The target is a Rieske domain-containing protein from Chloroflexota.

Target sequence: MVDSPKSSSSNYKEVKLGSTNIFTSLPCLISIDQENYFLVQNQSGRYSLLSDVCPHMWGTIIIRDDCFLCPDHGWRFDLSKGICINGPRSQMYNIDVINRNGILFAQFQYQ

Starting antibody Fv, numbered sequentially along each chain: VH: EVKLLESGPGLVQPSQTLSLTCTVSGFLHSFLAPSWVRQPPGKGLEWIAAIGWEDDKFYNSALKSRLSINRDTSKSQVFLKMNSLQTEDTAIYFCTRFGSRNKANYWGPGTMVTVSS VL: DIQMTQSPPSLSASLGDKVTITCQASQDISGKLAWYQQKPGKAPRQLIRYASQLALGTPSRFSGSGSGRDFSFSISNVASEDIASYYCLQHPGGFTFGAGTKLEIK

Folding the sequences together gives this model.
Amino acid sequence: MVDSPKSSSSNYKEVKLGSTNIFTSLPCLISIDQENYFLVQNQSGRYSLLSDVCPHMWGTIIIRDDCFLCPDHGWRFDLSKGICINGPRSQMYNIDVINRNGILFAQFQYQ
Amino acid sequence: EVKLLESGPGLVQPSQTLSLTCTVSGFLHSFLAPSWVRQPPGKGLEWIAAIGWEDDKFYNSALKSRLSINRDTSKSQVFLKMNSLQTEDTAIYFCTRFGSRNKANYWGPGTMVTVSS
Amino acid sequence: DIQMTQSPPSLSASLGDKVTITCQASQDISGKLAWYQQKPGKAPRQLIRYASQLALGTPSRFSGSGSGRDFSFSISNVASEDIASYYCLQHPGGFTFGAGTKLEIK
Repeated sequence: MVDSPKSSSSNYKEVKLGSTNIFTSLPCLISIDQENYFLVQNQSGRYSLLSDVCPHMWGTIIIRDDCFLCPDHGWRFDLSKGICINGPRSQMYNIDVINRNGILFAQFQYQ
Repeated sequence: EVKLLESGPGLVQPSQTLSLTCTVSGFLHSFLAPSWVRQPPGKGLEWIAAIGWEDDKFYNSALKSRLSINRDTSKSQVFLKMNSLQTEDTAIYFCTRFGSRNKANYWGPGTMVTVSS
Repeated sequence: DIQMTQSPPSLSASLGDKVTITCQASQDISGKLAWYQQKPGKAPRQLIRYASQLALGTPSRFSGSGSGRDFSFSISNVASEDIASYYCLQHPGGFTFGAGTKLEIK
């Protein structure tokens, strides 16, 4: 069982987020290394972190009107995968989250 | 602990092309937009260029015809090229990253570039 | 292109004073403005983002306000460690710094 196709890039930082029991209201804001992320869960129950840094020119994304909103240029992203819903084809930066027996871990790729 | 470090030629001649490299050591989130800012001696800050993780590129409009920003994520490096150098391009060149609202920006110490014959 | 007009170019203050620096954008930027401090020989440090939000570690004596085109930055109770140059930056998409304000303590 290969966790990921990590040929020569086994450089990642794993961060324990905590038990799924404490994340009862999603999306929720999590700070890791002084960077902010939204913890989200899709329809299949898979968790991920979405950076609050907008892919377009570094704006700070907030939650508004049942979506993520970057106020800088009005781009909106869906709450489950961070896919842009009202602009160019774009997506919020996604960090994989794995669930080990009810404990969530974020998988940050180096670099 | 994250560190940014600029490297460049120091002294260059007019009309030549400047090549700058910014290297990151430690863990730095790849969604932070690499950026270049310069400061002529005794003068203010001037933003030059930035590149996003989707490889979209943004340039200071007054300089953009002479600029190219690129990166190599496998080496944790960001590059700036500026062609047709002039003496007024003499400045300290800073590598930086703009981040989320809850943190200070990351900046390198800067590298001095002197354009002189 | 957006131009940022920052004033004054320099200030001299006594310890404990309140000082105010202004920036005016050439067009409406909807509060997308940050303030930076640069101490001599050092790289700049962000103090304020989105016109009024303190960056992490910014002392509460620093404040910012404004919207549209007109923005202000203030230091209440100026201290000796506040000797620096201060810059506004149109943010995000930050392509234009103001010309800077040098603060000295007499």

Nothing here rests on measurement, since every structure and every effect on binding is computed.

## Mutant 1: VH 99 and VL 56

In the models, VH p.Gly99Pro with VL p.Leu56Phe appears to be neutral. The proline gives CDR-H3 a contact with target Val53, while the phenylalanine in CDR-L2 loses the leucine's hold on target Gln34. Gain and loss may cancel, and neither swap is kept.

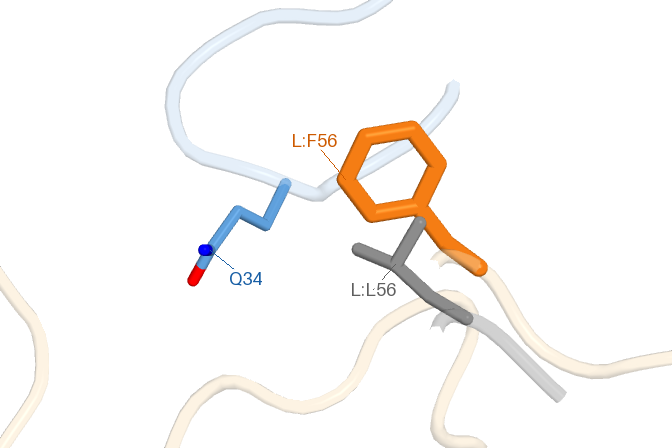
VL p.Leu56Phe beside target Gln34, with the old side chain gray, the new one orange and the target blue. In every panel, a dashed line is a polar contact in that particular model; the text follows the consensus of the predictions, so the two can differ.

## Mutant 2: VH 54 and 103

Predicted binding of the VH p.Glu54Val, p.Lys103Ser mutant is on par with the starting design. Valine in CDR-H2 gives up hydrogen bonds to target Ser90 and Gln91. Serine in CDR-H3 replaces a salt bridge to target Glu35 with a hydrogen bond and adds a backbone bond to Gln34, perhaps compensating. Neither swap is kept.

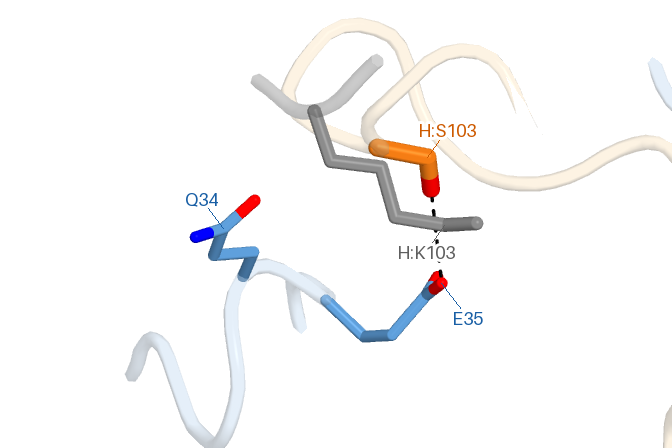
VH p.Lys103Ser with target Gln34 and Glu35.

## Mutant 3: VH 102 and VL 95

Combining VH p.Asn102Arg with VL p.Phe95His is expected to cost a great deal of affinity. Asn102 only grazes target Gln34 and Asn36, while Phe95 in CDR-L3 rests on target Met57. The mutant cannot be placed reliably on the target, so contacts offer no explanation, and it is dropped.

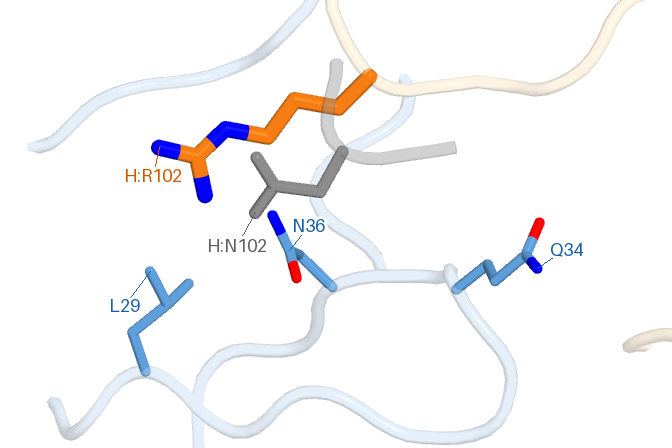
VH p.Asn102Arg with target Leu29, Gln34 and Asn36.

## Mutant 4: VH 56

In the models, VH p.Asp56Leu appears to compromise binding. The CDR-H2 aspartate hardly meets target Pro55, whereas leucine lies against target Trp75. However, VH Trp53 loses target Val53 and Cys54, and VH Arg101 loses Thr60. The new hydrophobic contact may pull the binder away from existing ones, so aspartate stays.

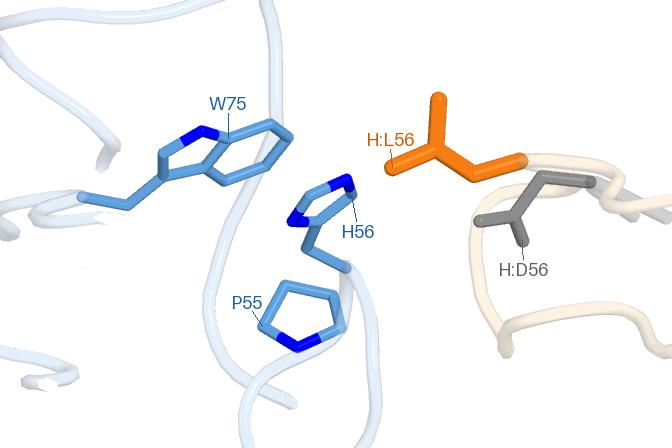
VH p.Asp56Leu with target Pro55, His56 and Trp75.

## Mutant 5: VH 31 and VL 32

With VH p.Phe31His and VL p.Lys32Arg, predicted binding is stronger than that of the starting design. In CDR-H1, histidine keeps the phenylalanine's contacts with target Tyr37 and Tyr93, reaches Ser51 and Val53, and hydrogen-bonds to Glu35 and Tyr37. A polar ring plausibly suits this partly polar surface. The CDR-L1 arginine largely loses the lysine's grip on target Asp72. Though never tested apart, both swaps enter the best design so far.

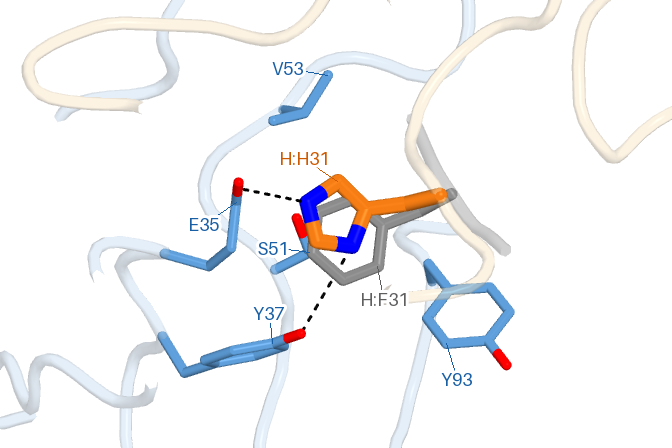
VH p.Phe31His among target Glu35, Tyr37, Ser51, Val53 and Tyr93.

## Mutant 6: VH 98 and VL 92

The mutant carrying VH p.Phe98Ala and VL p.Pro92Arg is expected to gain affinity. Neither side chain at VH 98 holds a steady target contact. In CDR-L3, arginine trades the proline's packing on target Trp58 and Gly59 for a hydrogen bond to the Asp72 backbone. VH Leu32 also gains target Glu35, and VH Lys103 bonds to the Gln34 backbone, suggesting that the loops resettle. Both swaps are carried forward.

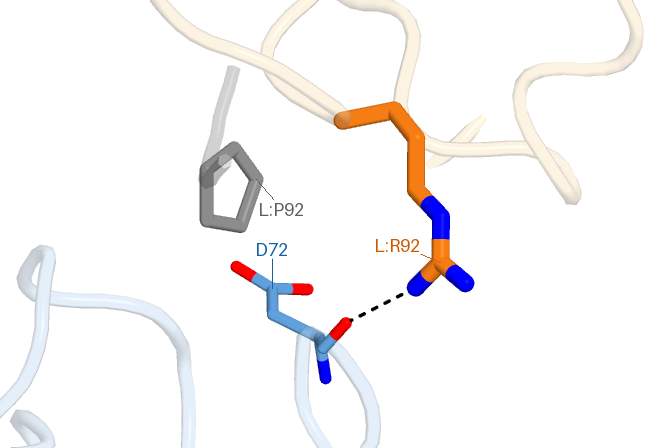
VL p.Pro92Arg near target Asp72, with the old binder overlaid on the new pose.

## Mutant 7: VH 54

In the models, VH p.Glu54Asp appears to compromise binding severely. Aspartate, one methylene shorter, still bonds to target Ser90 but misses Pro55 and the Gln91 backbone. VH His31 also loses packing against target Tyr37 and Ser51. Since valine was tolerated in mutant 2, lost reach is probably only part of the cause, and a poorly placed charge may add to it. Glutamate stays.

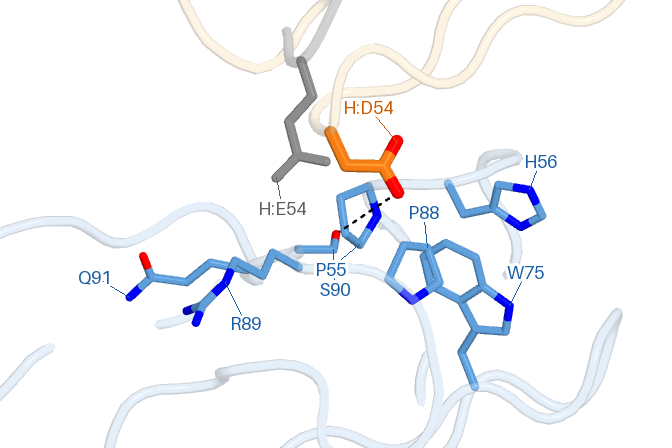
VH p.Glu54Asp with target Pro55, Ser90 and Gln91.

## Mutant 8: VH 30 and 97

For VH p.Ser30Arg with p.Arg97Lys, computed binding is weaker than that of the best design so far. Arginine in CDR-H1 bonds to target Gln109 in place of the serine's partner, Tyr93. Lysine at the base of CDR-H3 keeps the positive charge but loses the hydrogen bond to target Gln111. Either change could be responsible, and both are discarded.

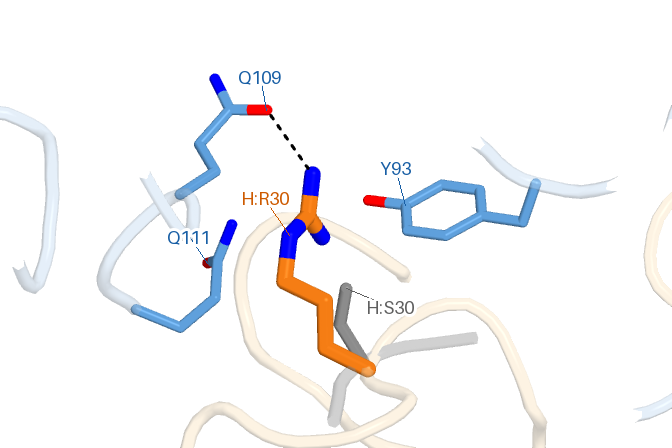
VH p.Ser30Arg with target Tyr93, Gln109 and Gln111.

## Mutant 9: VH 97

On its own, VH p.Arg97Thr is expected to lower affinity. The bond to target Gln111 again disappears, as do those from VH Ser100 to target Asp52 and from VH Lys103 to the Gln34 backbone. Lysine also cost that Gln34 bond, so arginine's long, branched side chain may help position CDR-H3. It is retained.

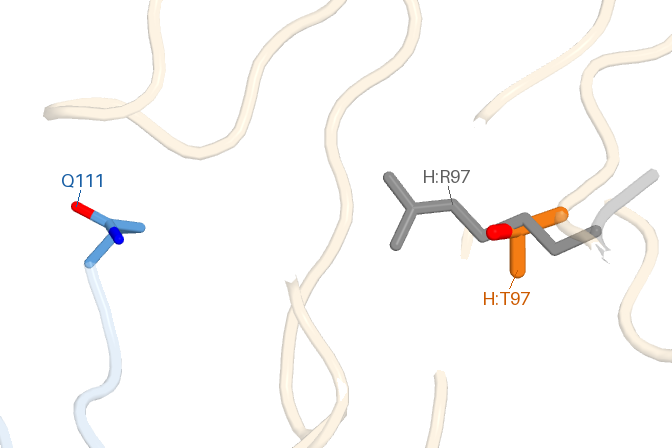
VH p.Arg97Thr beside target Gln111.

## Mutant 10: VH 54 and 58

In the models, VH p.Glu54Leu with p.Phe58Leu appears to weaken binding. Leu58 covers target Met57 and Trp58 as phenylalanine does, but Leu54 cannot hydrogen-bond to target Ser90 or Gln91. CDR-H3 also loses bonds to target Asp52 and Gln34. Unlike mutant 2, this pair brings no obvious compensation, and it is set aside.

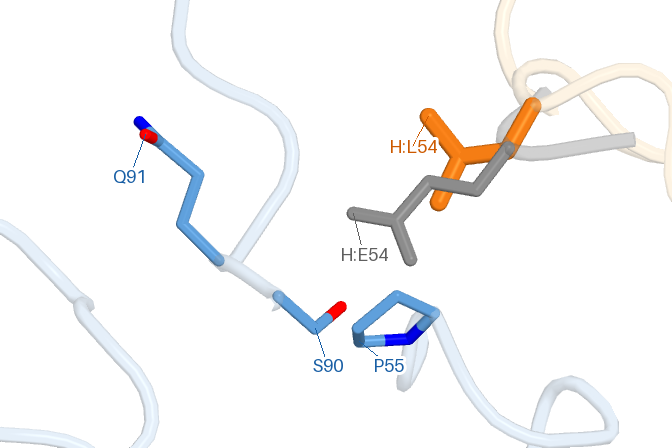
VH p.Glu54Leu with target Pro55, Ser90 and Gln91.

## Mutant 11: VH 105

Predicted binding of VH p.Asn105Lys exceeds that of the best design so far. The CDR-H3 asparagine has no lasting contact, whereas lysine forms a salt bridge with target Glu35 and a hydrogen bond to the Gln34 backbone. Its length and charge appear to suit this acidic site, outweighing some lost CDR-H1 packing. The swap is carried forward.

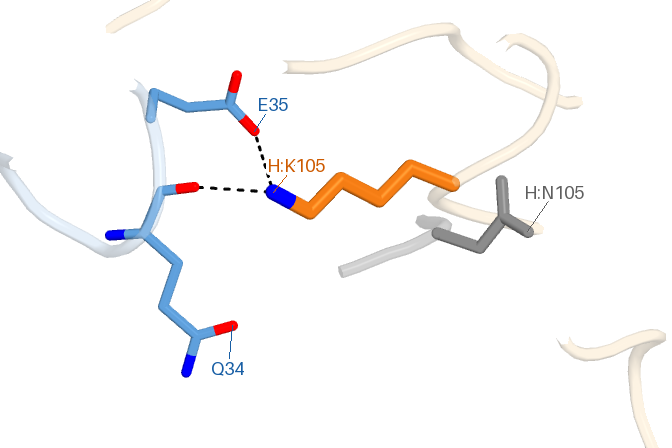
VH p.Asn105Lys with target Gln34 and Glu35.

## Mutant 12: VH 106 and VL 50

Together, VH p.Tyr106Arg and VL p.Tyr50Phe are expected to reduce affinity sharply. Arg106 turns a hydrogen bond with target Glu35 into a salt bridge, but VH Ser100 loses its hold on that glutamate. Without a hydroxyl, Phe50 in CDR-L2 forfeits bonds to target Thr60 and Asp72 and only skims Pro71. Added charge seems a poor substitute for these hydrogen bonds, and both tyrosines stay.

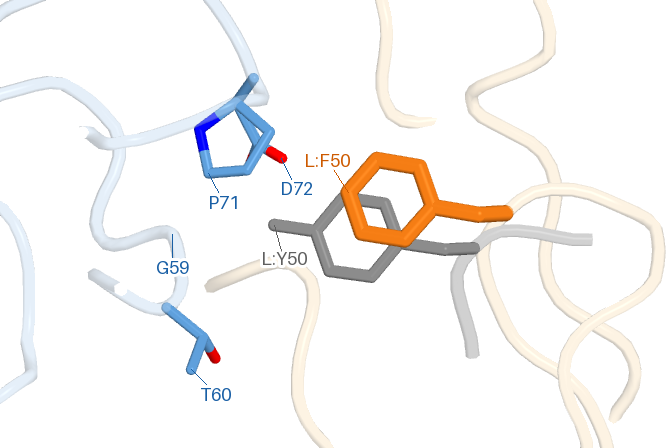
VL p.Tyr50Phe with target Thr60, Pro71 and Asp72.

## Mutant 13: VL 32 and 95

In the models, VL p.Arg32Leu with p.Phe95Leu appears to boost binding. Leu32 still rests on target Asp72, though without the backbone bonds to Pro71 and Asp72 that arginine has by now formed. Leu95 keeps target Met57 and Trp58. The local contacts do not explain the gain, but smaller side chains may let the Fv seat better, as VH His31 now bonds to target Ser51. Both swaps join the best design so far.

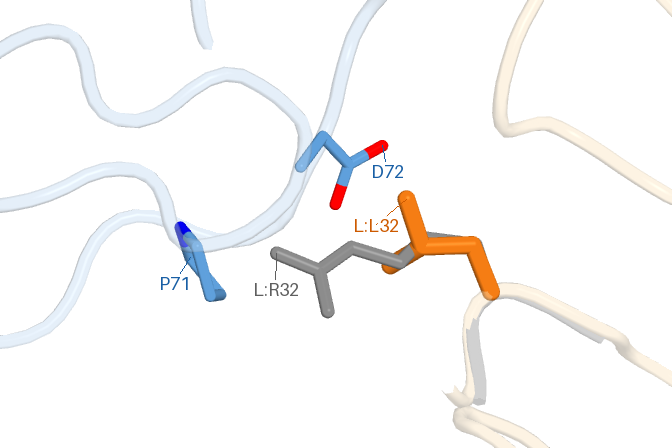
VL p.Arg32Leu beside target Pro71 and Asp72.

## Mutant 14: VH 28 and 101

For VH p.Leu28Arg with p.Arg101Pro, computed binding is far weaker than that of the best design so far. Arg28 in CDR-H1 keeps target Phe108 and exchanges packing on Lys13 for a salt bridge with Asp33. Pro101 loses the salt bridge to target Asp52 and most contact with Thr60. VH Ala33 and Ala98 also leave target Trp58, possibly because proline reshapes CDR-H3. Neither swap is kept.

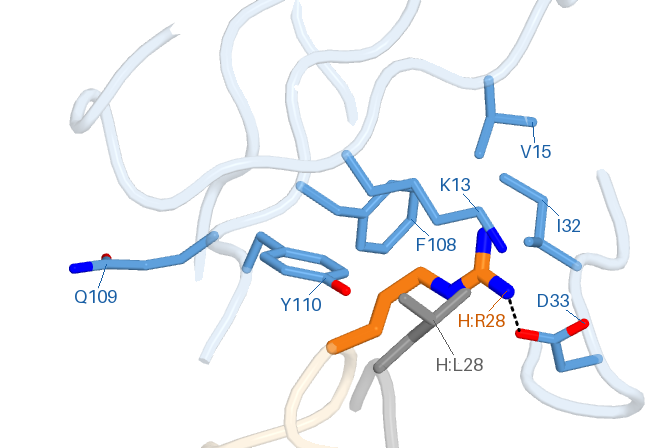
VH p.Leu28Arg with target Lys13, Asp33 and Phe108.

## Mutant 15: VH 32 and 58

The VH p.Leu32Arg, p.Phe58Tyr mutant is expected to keep about the same affinity. Where leucine simply touches target Glu35, arginine forms a salt bridge and also reaches Val53, Trp58 and Tyr93. However, VH His29 comes away from target Ile32, Asp33 and Glu35, and Tyr58 keeps target Met57 but loses Trp58. These changes seem to balance, and the design is unchanged.

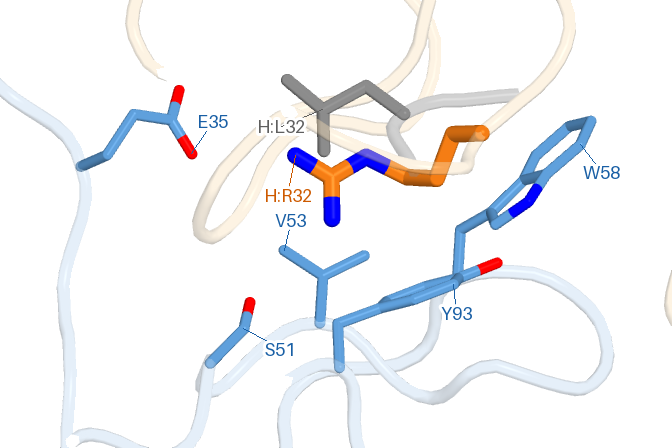
VH p.Leu32Arg among target Glu35, Val53, Trp58 and Tyr93, with the old binder overlaid on the new pose.

## Mutant 16: VH 53 and 103

In the models, VH p.Trp53Phe with p.Lys103Phe appears to impair binding. The smaller ring at 53 still meets target Pro55 and Tyr93. Phe103 lies on target Trp58 and Gly59, but cannot make the lysine's present salt bridge to Asp72 or its bond to the Met57 backbone. As serine was tolerated earlier, position 103 may prefer polarity without strictly needing charge. Both swaps are dropped.

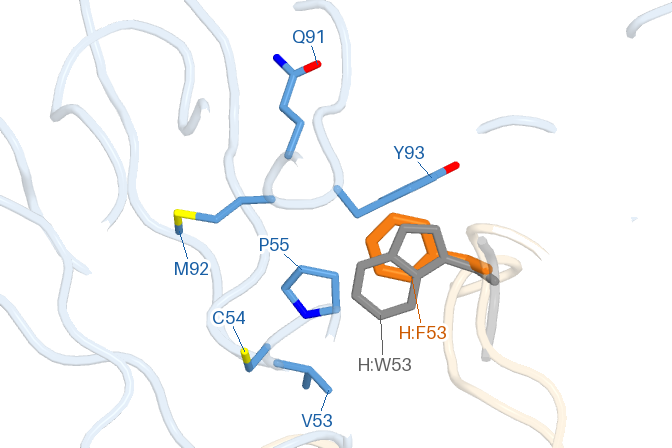
VH p.Trp53Phe with target Val53, Pro55 and Tyr93.

## Mutant 17: VH 52 and 99

With VH p.Gly52Tyr and p.Gly99Asp, predicted binding falls well below that of the best design so far. Tyrosine in CDR-H2 presses on target Met57 and Trp58, where glycine scarcely touches, and VH Ala33 loses Trp58. Asp99 gains no contact and brings negative charge near target Glu35. Crowding, repulsion or both may be at work, so the glycines stay.

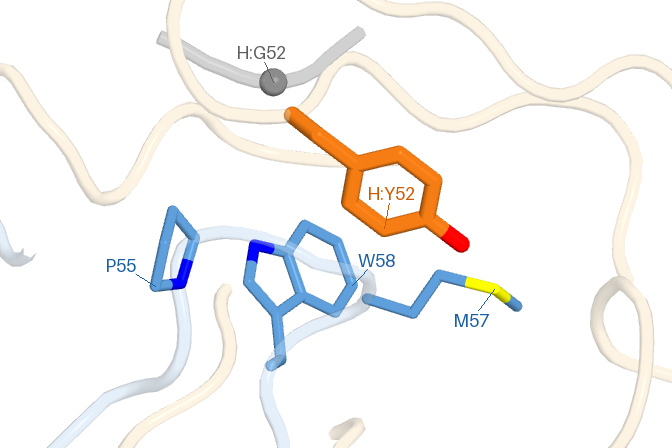
VH p.Gly52Tyr with target Pro55, Met57 and Trp58.

## Mutant 18: VH 100 and 106

Pairing VH p.Ser100Gly with p.Tyr106Met is expected to cause a large loss of affinity. Ser100 hydrogen-bonds to target Glu35, Asp52 and the Asn36 backbone, and glycine keeps none of these. Methionine likewise abandons the tyrosine's bond and packing with Glu35. New backbone bonds from VH Arg101 and Asn102 to that glutamate apparently cannot replace the hydroxyls, and the pair is discarded.

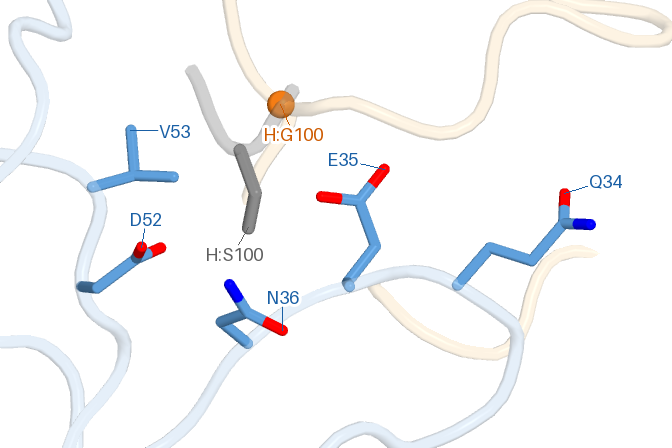
VH p.Ser100Gly with target Glu35, Asn36, Asp52 and Val53.

## What the predictions favor

The best design overall is mutant 13, with a confidently modelled interface and far stronger predicted binding than the start. It carries VH p.Phe31His, p.Phe98Ala and p.Asn105Lys, and VL p.Lys32Leu (by way of arginine), p.Pro92Arg and p.Phe95Leu.

Final sequence: VH: EVKLLESGPGLVQPSQTLSLTCTVSGFLHSHLAPSWVRQPPGKGLEWIAAIGWEDDKFYNSALKSRLSINRDTSKSQVFLKMNSLQTEDTAIYFCTRAGSRNKAKYWGPGTMVTVSS VL: DIQMTQSPPSLSASLGDKVTITCQASQDISGLLAWYQQKPGKAPRQLIRYASQLALGTPSRFSGSGSGRDFSFSISNVASEDIASYYCLQHRGGLTFGAGTKLEIK

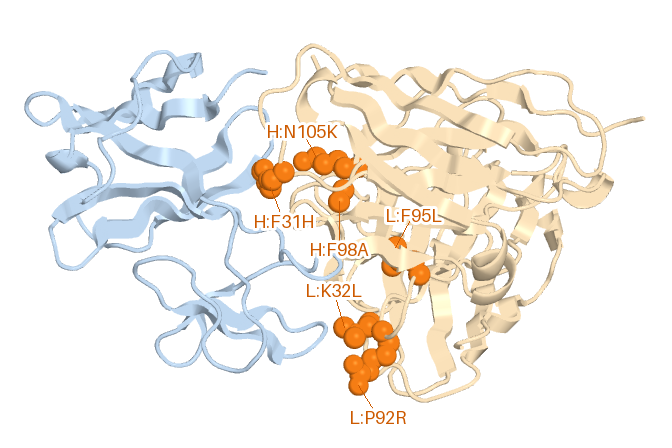
The final complex, with the target pale blue, the binder pale orange and side chains that differ from the start as orange spheres.

Around target Glu35 and Asp52, the predictions favor hydroxyls at VH 100 and 106, lysine at VH 105 and arginine at VH 101, with VH Arg97 probably supporting the loop. Target Asp72 and Thr60 suit the hydroxyl-bearing ring of VL Tyr50, with VH Lys103 supplying a positive charge to Asp72.

Target Met57 and Trp58 suit hydrophobic residues at VH 58 and VL 95, with small ones at VH 33, 52 and 98. The surface around target Tyr37 and Tyr93 favors polar rings, namely VH His29 and His31. VH Trp53 covers target Pro55, while VH Glu54 reaches Ser90 and Gln91.

The clearest swaps to avoid, each tested alone, are VH p.Glu54Asp, p.Asp56Leu and p.Arg97Thr. Paired swaps argue less directly against removing the hydroxyls, adding bulk at VH 52, or placing an acid near target Glu35. A new contact or salt bridge tends to improve predicted binding only when the surrounding hydrogen bonds survive.